# A minibinder and its target, one variant at a time

The target is mycothiol-dependent maleylpyruvate isomerase metal-binding domain-containing protein.

Target sequence: MPVTPDDLDAAIGSVTAGLGQASGRDWSAVPGTGELTAWQTAEHLGDCLISYAGLLIARPSLPRFVCFEAVAEATAKPWELLEFVMVGGRVLGAVLRTTDPDVRAYHPSGEADIEGFAGMGCVEVLVHGEDMARGLGVTLDPPRDLCSRVLARMFPDVDAGDVDPWTALLWATDRTDLPGRPSREGWQWRSAPLDDPRSDRPNGS

Starting binder sequence: MKTLNVSKVVYLRAFRLLARAGGRRVFVVVKPRRAKEPILYEVFEEFDEESGFPVLRLRDPDGEVYTANAV

This is the structural model for those sequences.
């Protein structure tokens, strides 16, 4: 089953509802992803979603990102950051729904199709959402069917067995360890269509 | 070669710094998820035969080289 713009909407809805429980916290005072605070992670997430829409529209001929950054006002409150993320998701969703399905566009992880951008958007929302949730002391519980389809599309070579799909997605992105499985440090997703070998061709692989 | 996942902010900053470096060495600070502390990486572009284009590389203090990805 494919990953769709409706899935992106559902991921955003689930994550923003969960994070909204912490709207009274100081998001600049807790960690998010990597070196970022939760505040900065929310801004990064909204910017990523808008940037994906930008890549699909611009379709640059050279392998580079968009030439802009979407930022929140420095004084933005947590609810304004959640609005920013929702807006970024709706912008990307609109572009996904109106773009010819044969379009391919650059991403640093490899040229992606429409489903690839929808899947990358879902991973950004779910996984950075979890990074923020951990810093804020909130538990996220996204729909398992959504997590399963995102995992299958974006990590086709990952075998999580009978592991809960949300836990499996977190393992695939190195946010948790699984007993008996190697760490996913240095993980990569598959941006390119599943029926199209990412590498290799004799001429470039 | 291993991948190092960085934020889009760090990724774009690395390119901007390289464009202005004039041959000087460029460094960025990244905190990988499993590292206890932020790590200083040397940044450079290197032609990648697989893609046919220059890509962003990061070198850690031990000399290990990674391909950068923006997530």
């Amino acid at each position: 089953m494919p990953v769709t713009p409706d899935d992106l909407d559902a991921a955003i809805g689930s994550v923003t509802a969960g994070l909204g429980q912490a709207s009274g916290r100081d998001w600049s005072a807790v960690p998010g992803t990597g070196e970022l605070t939760a505040w900065q992670t929310a801004e990064h997430l909204g910017d990523c979603l808008i940037s994906y829409a930008g890549l699909l529209i611009a379709r640059p001929s050279l392998p580079r990102f968009v030439c802009f950054e979407a930022v929140a006002e420095a004084t933005a409150k947590p609810w304004e950051l959640l609005e920013f993320v929702m807006v970024g998701g709706r912008v990307l969703g609109a572009v996904l729904r109106t773009t010819d399905p044969d379009v391919r566009a650059y991403h640093p992880s490899g040229e992606a199709d429409i489903e690839g951008f929808a899947g990358m958007g879902c991973v950004e929302v779910l996984v950075h959402g979890e990074d923020m949730a951990r810093g804020l002391g909130v538990t996220l519980d996204p729909p398992r069917d959504l997590c399963s389809r995102v995992l299958a599309r974006m990590f086709p070579d990952v075998d999580a067995g009978d592991v809960d799909p949300w836990t499996a997605l977190l393992w695939a992105t190195d946010r948790t360890d699984l007993p008996g499985r190697p760490s996913r440090e240095g993980w990569q997703w598959r941006s390119a269509p599943l029926d199209d070998p990412r590498s290799d061709r004799p001429n470039g692989s | 070669m291993k991948t190092l996942n960085v934020s889009k902010v760090v990724y774009l900053r690395a390119f901007r710094l390289l464009a202005r470096a004039g041959g000087r060495r460029v460094f960025v600070v990244v905190k990988p998820r499993r590292a206890k502390e932020p790590i200083l990486y040397e940044v450079f572009e290197e032609f990648d035969e697989e893609s046919g284009f220059p890509v962003l590389r990061l070198r850690d203090p031990d000399g290990e080289v990674y391909t950068a990805n923006a997530v």

Every structure and binding outcome here comes from prediction, not measurement.

## Glu50Asp

Binder Glu50, in a loop, shares a backbone-to-backbone hydrogen bond with target Gly204. Under Glu50Asp, predicted affinity hardly moves, and the starting design remains the running best. Aspartate finds no lasting partner, which suggests that the bond contributes little.

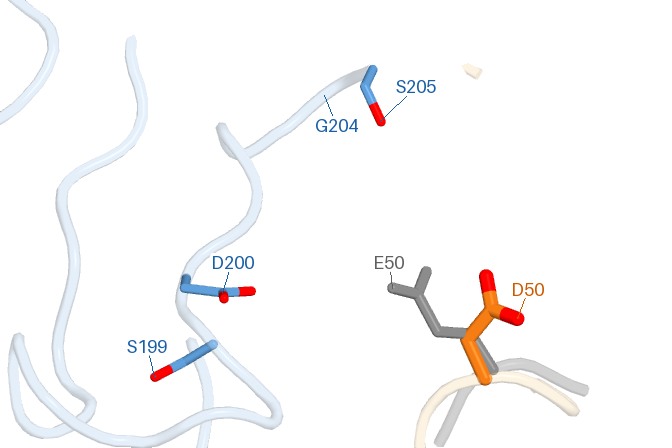
Glu50Asp beside target Gly204 and Ser205, with the old side chain gray, the new one orange and target residues blue. Each close-up shows one of several predicted models, with close polar atoms joined by dashes; a bond that most other predictions lack is treated as absent in the text.

## Tyr11Ile

Tyr11, on the binder's first helix, rests against target Phe65 and Pro108. Should the binder carry Tyr11Ile, its affinity is expected to fall, and tyrosine stays. The variant cannot be placed reliably, but a short, branched side chain probably fails to cover the target rings as tyrosine does.

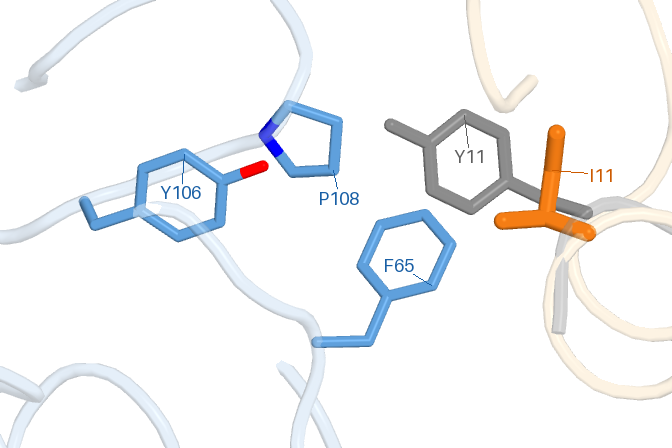
Tyr11Ile with target Phe65, Tyr106 and Pro108.

## Arg34Ile

Binder loop residue Arg34 forms salt bridges with target Asp174 and Asp177 and lies against Glu185. Binding computed for Arg34Ile is far weaker, so arginine is retained. The new geometry is uncertain, though removing a positive charge from this acidic patch is a likely cause.

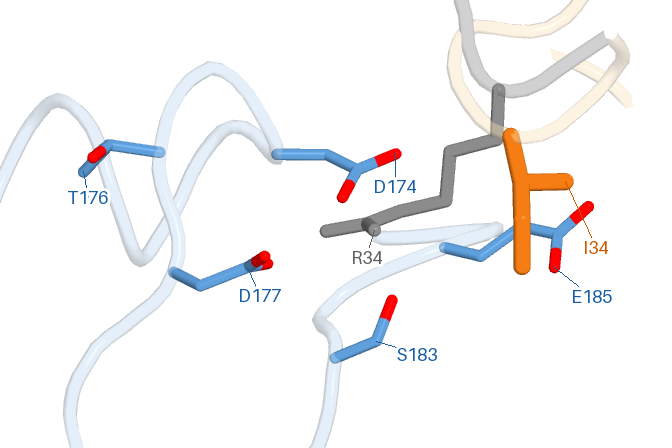
Arg34Ile with target Asp174, Asp177 and Glu185.

## Asn5Leu and Leu12Pro

Asn5, on the binder's first strand, touches target Trp187 and hydrogen-bonds to its backbone, while binder Leu12 meets target Phe65. If we introduce Asn5Leu and Leu12Pro, we see much looser predicted binding, and neither is kept. No dependable structure emerges. Leucine's side chain cannot hydrogen-bond, and proline tends to break helices, so either could be responsible.

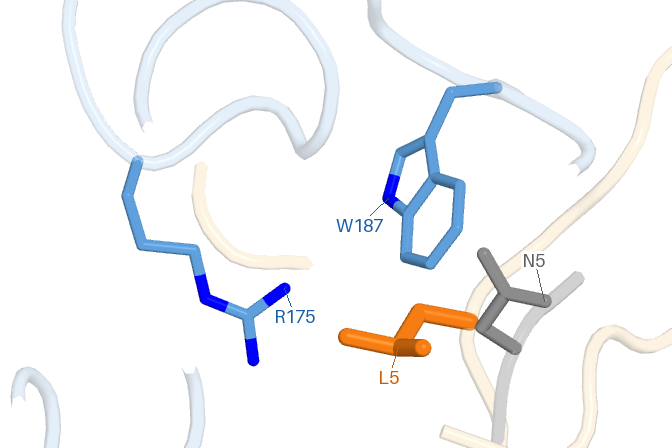
Asn5Leu with target Arg175 and Trp187.

## Lys8Arg

From the binder's helix, Lys8 forms a salt bridge with target Asp47 and touches Cys48, Ser51 and Phe65. Under Lys8Arg, predicted affinity moves upward, and this variant becomes the running best.

Arginine preserves the salt bridge and adds hydrogen bonds to target Ser51 and the backbone of Phe68. Binder Leu12 also reaches target Glu69. The broad guanidinium group probably helps by serving more polar partners at once than lysine's amine does.

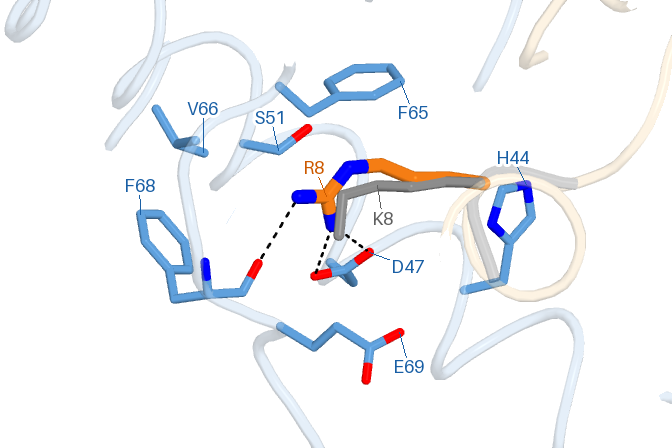
Lys8Arg with target Asp47, Ser51, Phe65 and Phe68.

## Thr3Ile and Phe15Glu

Thr3, on the binder's first strand, touches and hydrogen-bonds to target Gln188; Phe15, on its helix, has no stable target partner. Should the binder carry Thr3Ile and Phe15Glu, its affinity is predicted to rise. Both enter the running best.

Isoleucine lies against Gln188 without the hydrogen bond, glutamate remains unengaged, and binder Arg8 gains a bond to the backbone of target Val66. These contacts do not clearly explain the gain, and neither replacement can be credited alone.

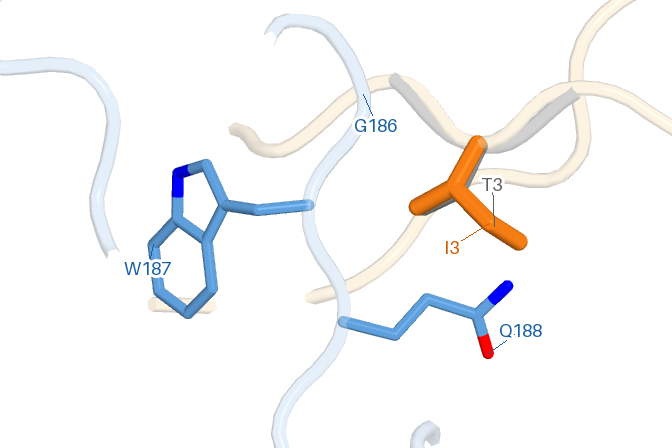
Thr3Ile with target Gly186, Trp187 and Gln188.

## Val10Asn and Val71His

Binder Val10, in the helix, grazes target Glu35. The binder's last residue, Val71, nestles against target Trp187 and Trp189, its backbone hydrogen-bonded to His44 and His128. Binding computed for Val10Asn with Val71His is far weaker, and both are dropped.

Asparagine bonds to Glu35 and histidine to target Glu124, but the His128 bond disappears. Binder Ser7, Arg8 and Tyr11 also lose target His44, Val66 and Pro108, respectively. New hydrogen bonds apparently cannot compensate for a disturbed fit, whichever replacement causes it.

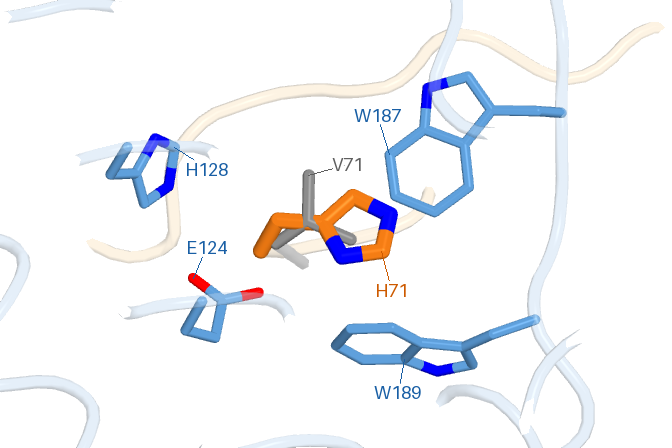
Val71His with target Glu124, His128, Trp187 and Trp189.

## Leu12Tyr

Binder Leu12 sits against target Phe65 and Glu69. If we introduce Leu12Tyr, we see tighter modelled binding, and the running best takes the tyrosine.

It lies along target Cys67, Phe68 and Glu69 and hydrogen-bonds to the Phe68 backbone. Binder Arg13 takes over the Glu69 salt bridge from Arg16, while Arg8 releases target Val66. A ring with a polar tip seems to suit a loop that offers both contact surface and accessible backbone.

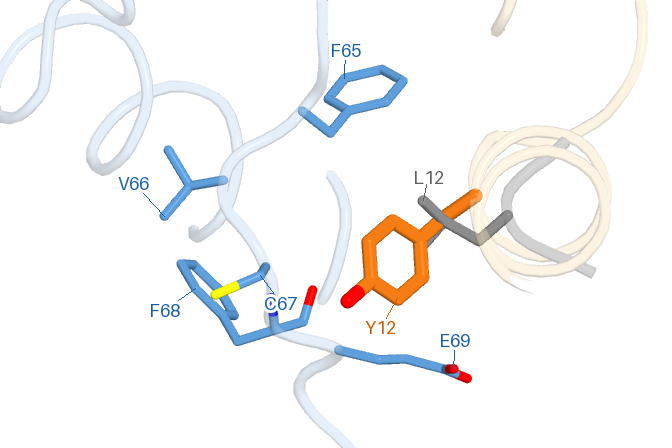
Leu12Tyr with target Phe65, Cys67, Phe68 and Glu69.

## Phe53Trp

Phe53, on the binder's fourth strand, leans on target Pro63. Under Phe53Trp, predicted affinity stays about level, so the running best is unchanged. Tryptophan meets the same proline and nothing more, suggesting that the smaller ring suffices.

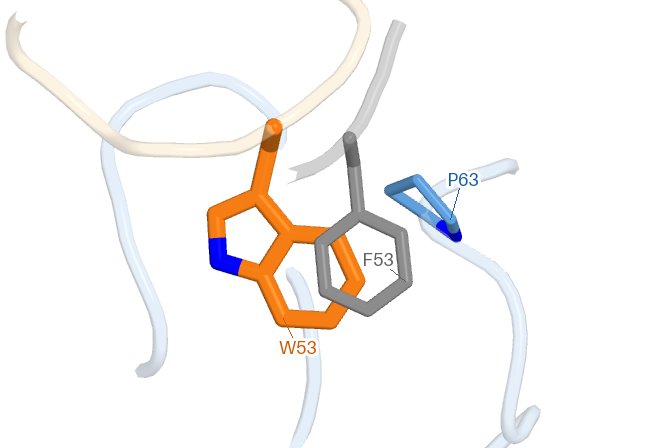
Phe53Trp with target Pro63.

## Glu15Arg and Val71Phe

In the running best, binder Glu15 now touches target Arg64, and binder Val71 still adjoins the target tryptophans. Should the binder carry Glu15Arg and Val71Phe, its affinity is expected to fall sharply. Neither is adopted.

Arginine only skims target Pro63. Phenylalanine reaches target Val123, Glu124 and Val127 but loses the backbone bond to His128, and several contacts of the binder's helix lapse. Crowding at the terminus, repulsion from Arg64, or both could account for the loss.

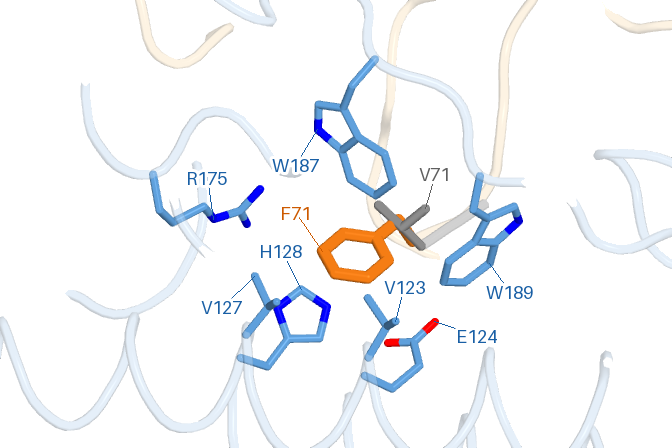
Val71Phe with target Val123, Val127, His128, Trp187 and Trp189.

## Glu15Lys

Binder Glu15, against target Arg64, is now replaced alone. Binding computed for Glu15Lys is far weaker, and glutamate stays.

Lysine has no persistent partner. Although some contacts form elsewhere, binder Arg8 no longer lies against target Ser51 and Phe65, and binder Tyr12 leaves target Cys67. A positive charge near Arg64 may shift the helix, a reading that also fits the variant containing Glu15Arg.

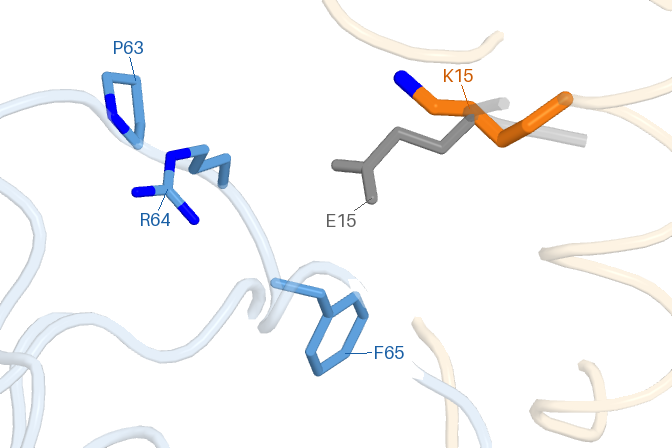
Glu15Lys with target Pro63, Arg64 and Phe65.

## Glu50Asp in a new setting

Binder Glu50 now forms a salt bridge with target Arg201. If we introduce Glu50Asp here, we see essentially steady predicted binding, and the running best stands. The shorter acid loses the bridge and merely brushes target Ser205. Contacts with this end of the target seem to count for little, perhaps because it is mobile.

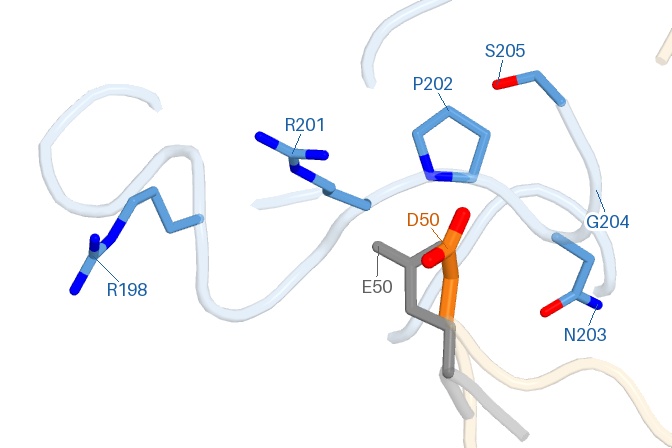
Glu50Asp with target Arg201, Gly204 and Ser205.

## Tyr12Leu and Glu15Gln

Binder Tyr12 spans target Cys67 to Glu69, and binder Glu15 meets target Arg64. Under Tyr12Leu and Glu15Gln, predicted affinity moves downward, so the pair is set aside.

Leucine returns to target Phe65 and Glu69 without tyrosine's hydrogen bond, glutamine holds no contact, and binder Arg13 loses its salt bridge. The decline agrees with the earlier benefit of tyrosine, although neutralizing position 15 may contribute.

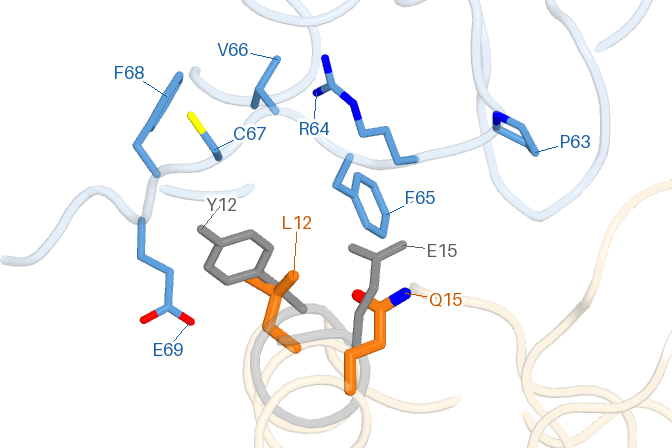
Tyr12Leu and Glu15Gln along target residues Pro63 to Glu69.

## Arg8Phe and Thr67Val

Binder Arg8 bonds to target Asp47, Ser51 and Phe68, whereas Thr67, on the binder's fifth strand, has no regular target contact. Should the binder carry Arg8Phe and Thr67Val, its affinity is predicted to fall. The running best takes neither.

Phenylalanine still touches target Cys48, Ser51 and Phe65 but makes none of arginine's polar bonds, and binder Tyr12 loses some packing. Valine stays unengaged. Position 8 is the likelier cause, though it is not tested separately.

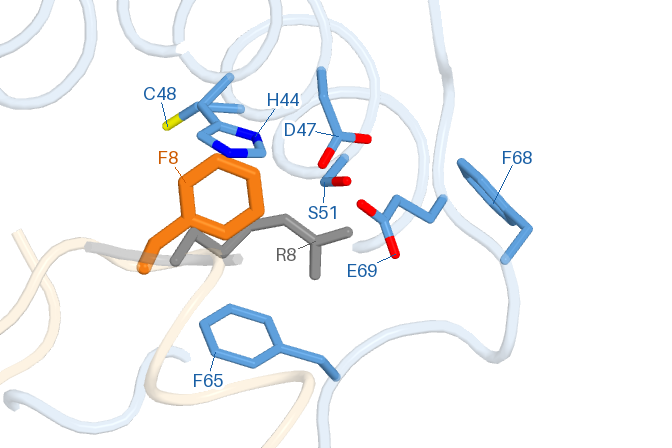
Arg8Phe with target Asp47, Cys48, Ser51 and Phe65.

## Val29Gly and Ser51Gln

Val29, on the binder's second strand, just reaches target Glu35, and the binder's own Ser51, in a loop, has no settled partner. Binding computed for Val29Gly with Ser51Gln is roughly unaltered, and neither is carried forward.

Glycine remains marginal, and glutamine brushes target Pro108 to Gly110. Contacts gained elsewhere, including a salt bridge from binder Arg34 to target Glu185, bring no evident benefit. Both positions may simply be peripheral.

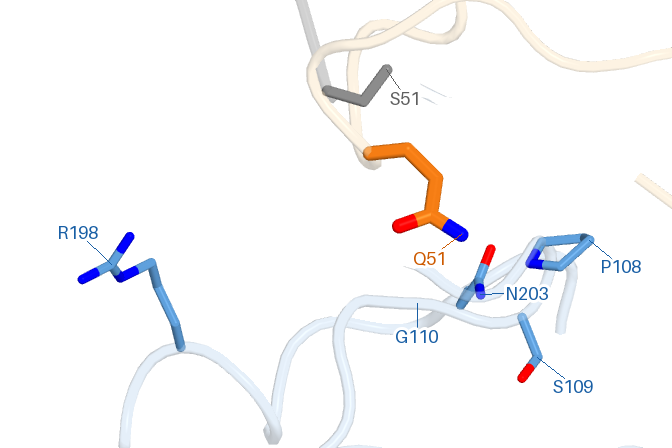
Binder Ser51Gln with target Pro108, Ser109 and Gly110.

## Val10Lys and Arg13Tyr

Binder Val10 lightly touches target Glu35, while binder Arg13 pairs with target Glu69. If we introduce Val10Lys and Arg13Tyr, we see much looser modelled binding, and both are discarded.

Lysine gains a salt bridge to Glu35, but the new tyrosine finds no partner, and binder Tyr12 loses its hold on target Phe68. Arg13 may help seat its neighbor, although harm from the lysine cannot be excluded.

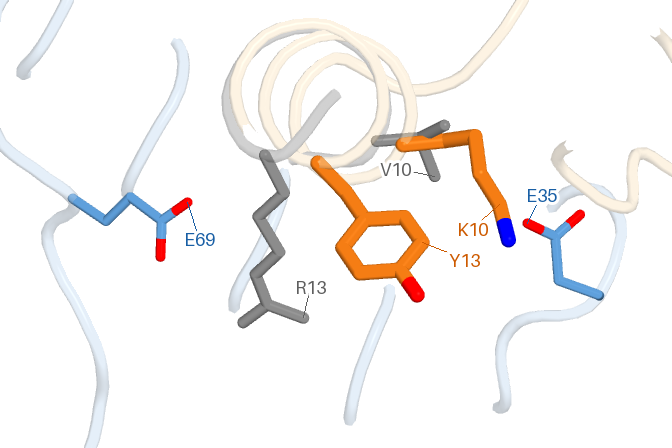
Val10Lys and Arg13Tyr with target Glu35 and Glu69.

## Met1His and Arg34His

Binder Met1 skims target Gly204 and Ser205, and binder Arg34 bridges target Asp174 and Asp177. Under Met1His and Arg34His, predicted affinity moves steeply downward, leaving the running best as it is.

His1 is unengaged. His34 hydrogen-bonds to target Asp174 and Ser183 but forms no salt bridge. As with Arg34Ile, lost charge is the probable cause, since histidine is mostly neutral.

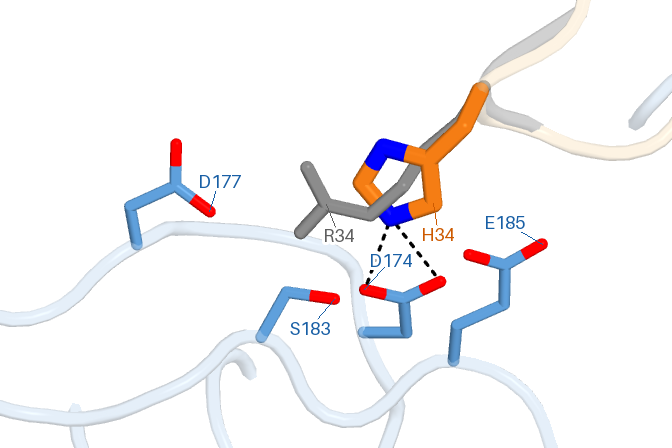
Arg34His with target Asp174, Asp177, Ser183 and Glu185.

## The design with Thr3Ile, Lys8Arg, Leu12Tyr and Phe15Glu

The best design overall carries these four replacements. It is predicted to bind far better than the starting design, with a confidently modelled interface.

Final binder sequence: MKILNVSRVVYYRAERLLARAGGRRVFVVVKPRRAKEPILYEVFEEFDEESGFPVLRLRDPDGEVYTANAV

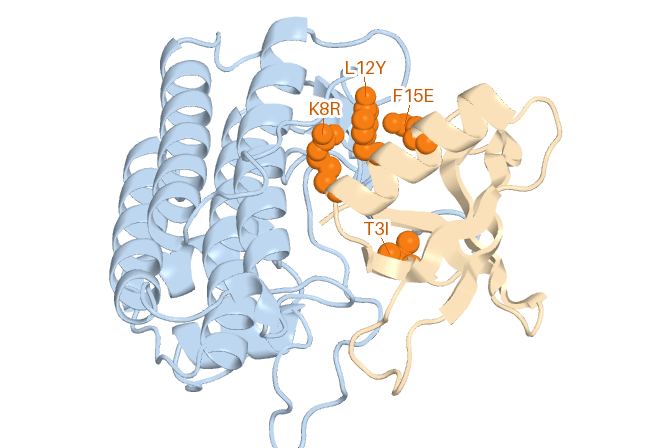
The final complex, with the target pale blue, the binder pale orange and side chains that differ from the start as orange spheres.

## What this target wants from a binder

The predictions favor a binder helix that combines packing with polar bonds: arginine at position 8 for target Asp47 and Ser51, tyrosine at 11 for target Phe65 and Pro108, and tyrosine at 12 for the target's Phe68 backbone. They also favor matched charges, with binder Arg34 at target Asp174 and Asp177, and binder Glu15 beside target Arg64.

Support for binder Ile3, Asn5, Arg13 and a compact Val71 against the target tryptophans is less direct, because it comes from paired replacements. Binder positions 29, 50, 51 and 53 tolerate the changes tried.

The predictions disfavor an uncharged residue at binder position 34, a positive one at 15 and isoleucine at 11. More tentatively, they argue against proline in the helix and rings at 8 or 71. Added contacts bring no predicted gain in the variants that also loosen the terminal bond to target His128 or the grip of binder Tyr12.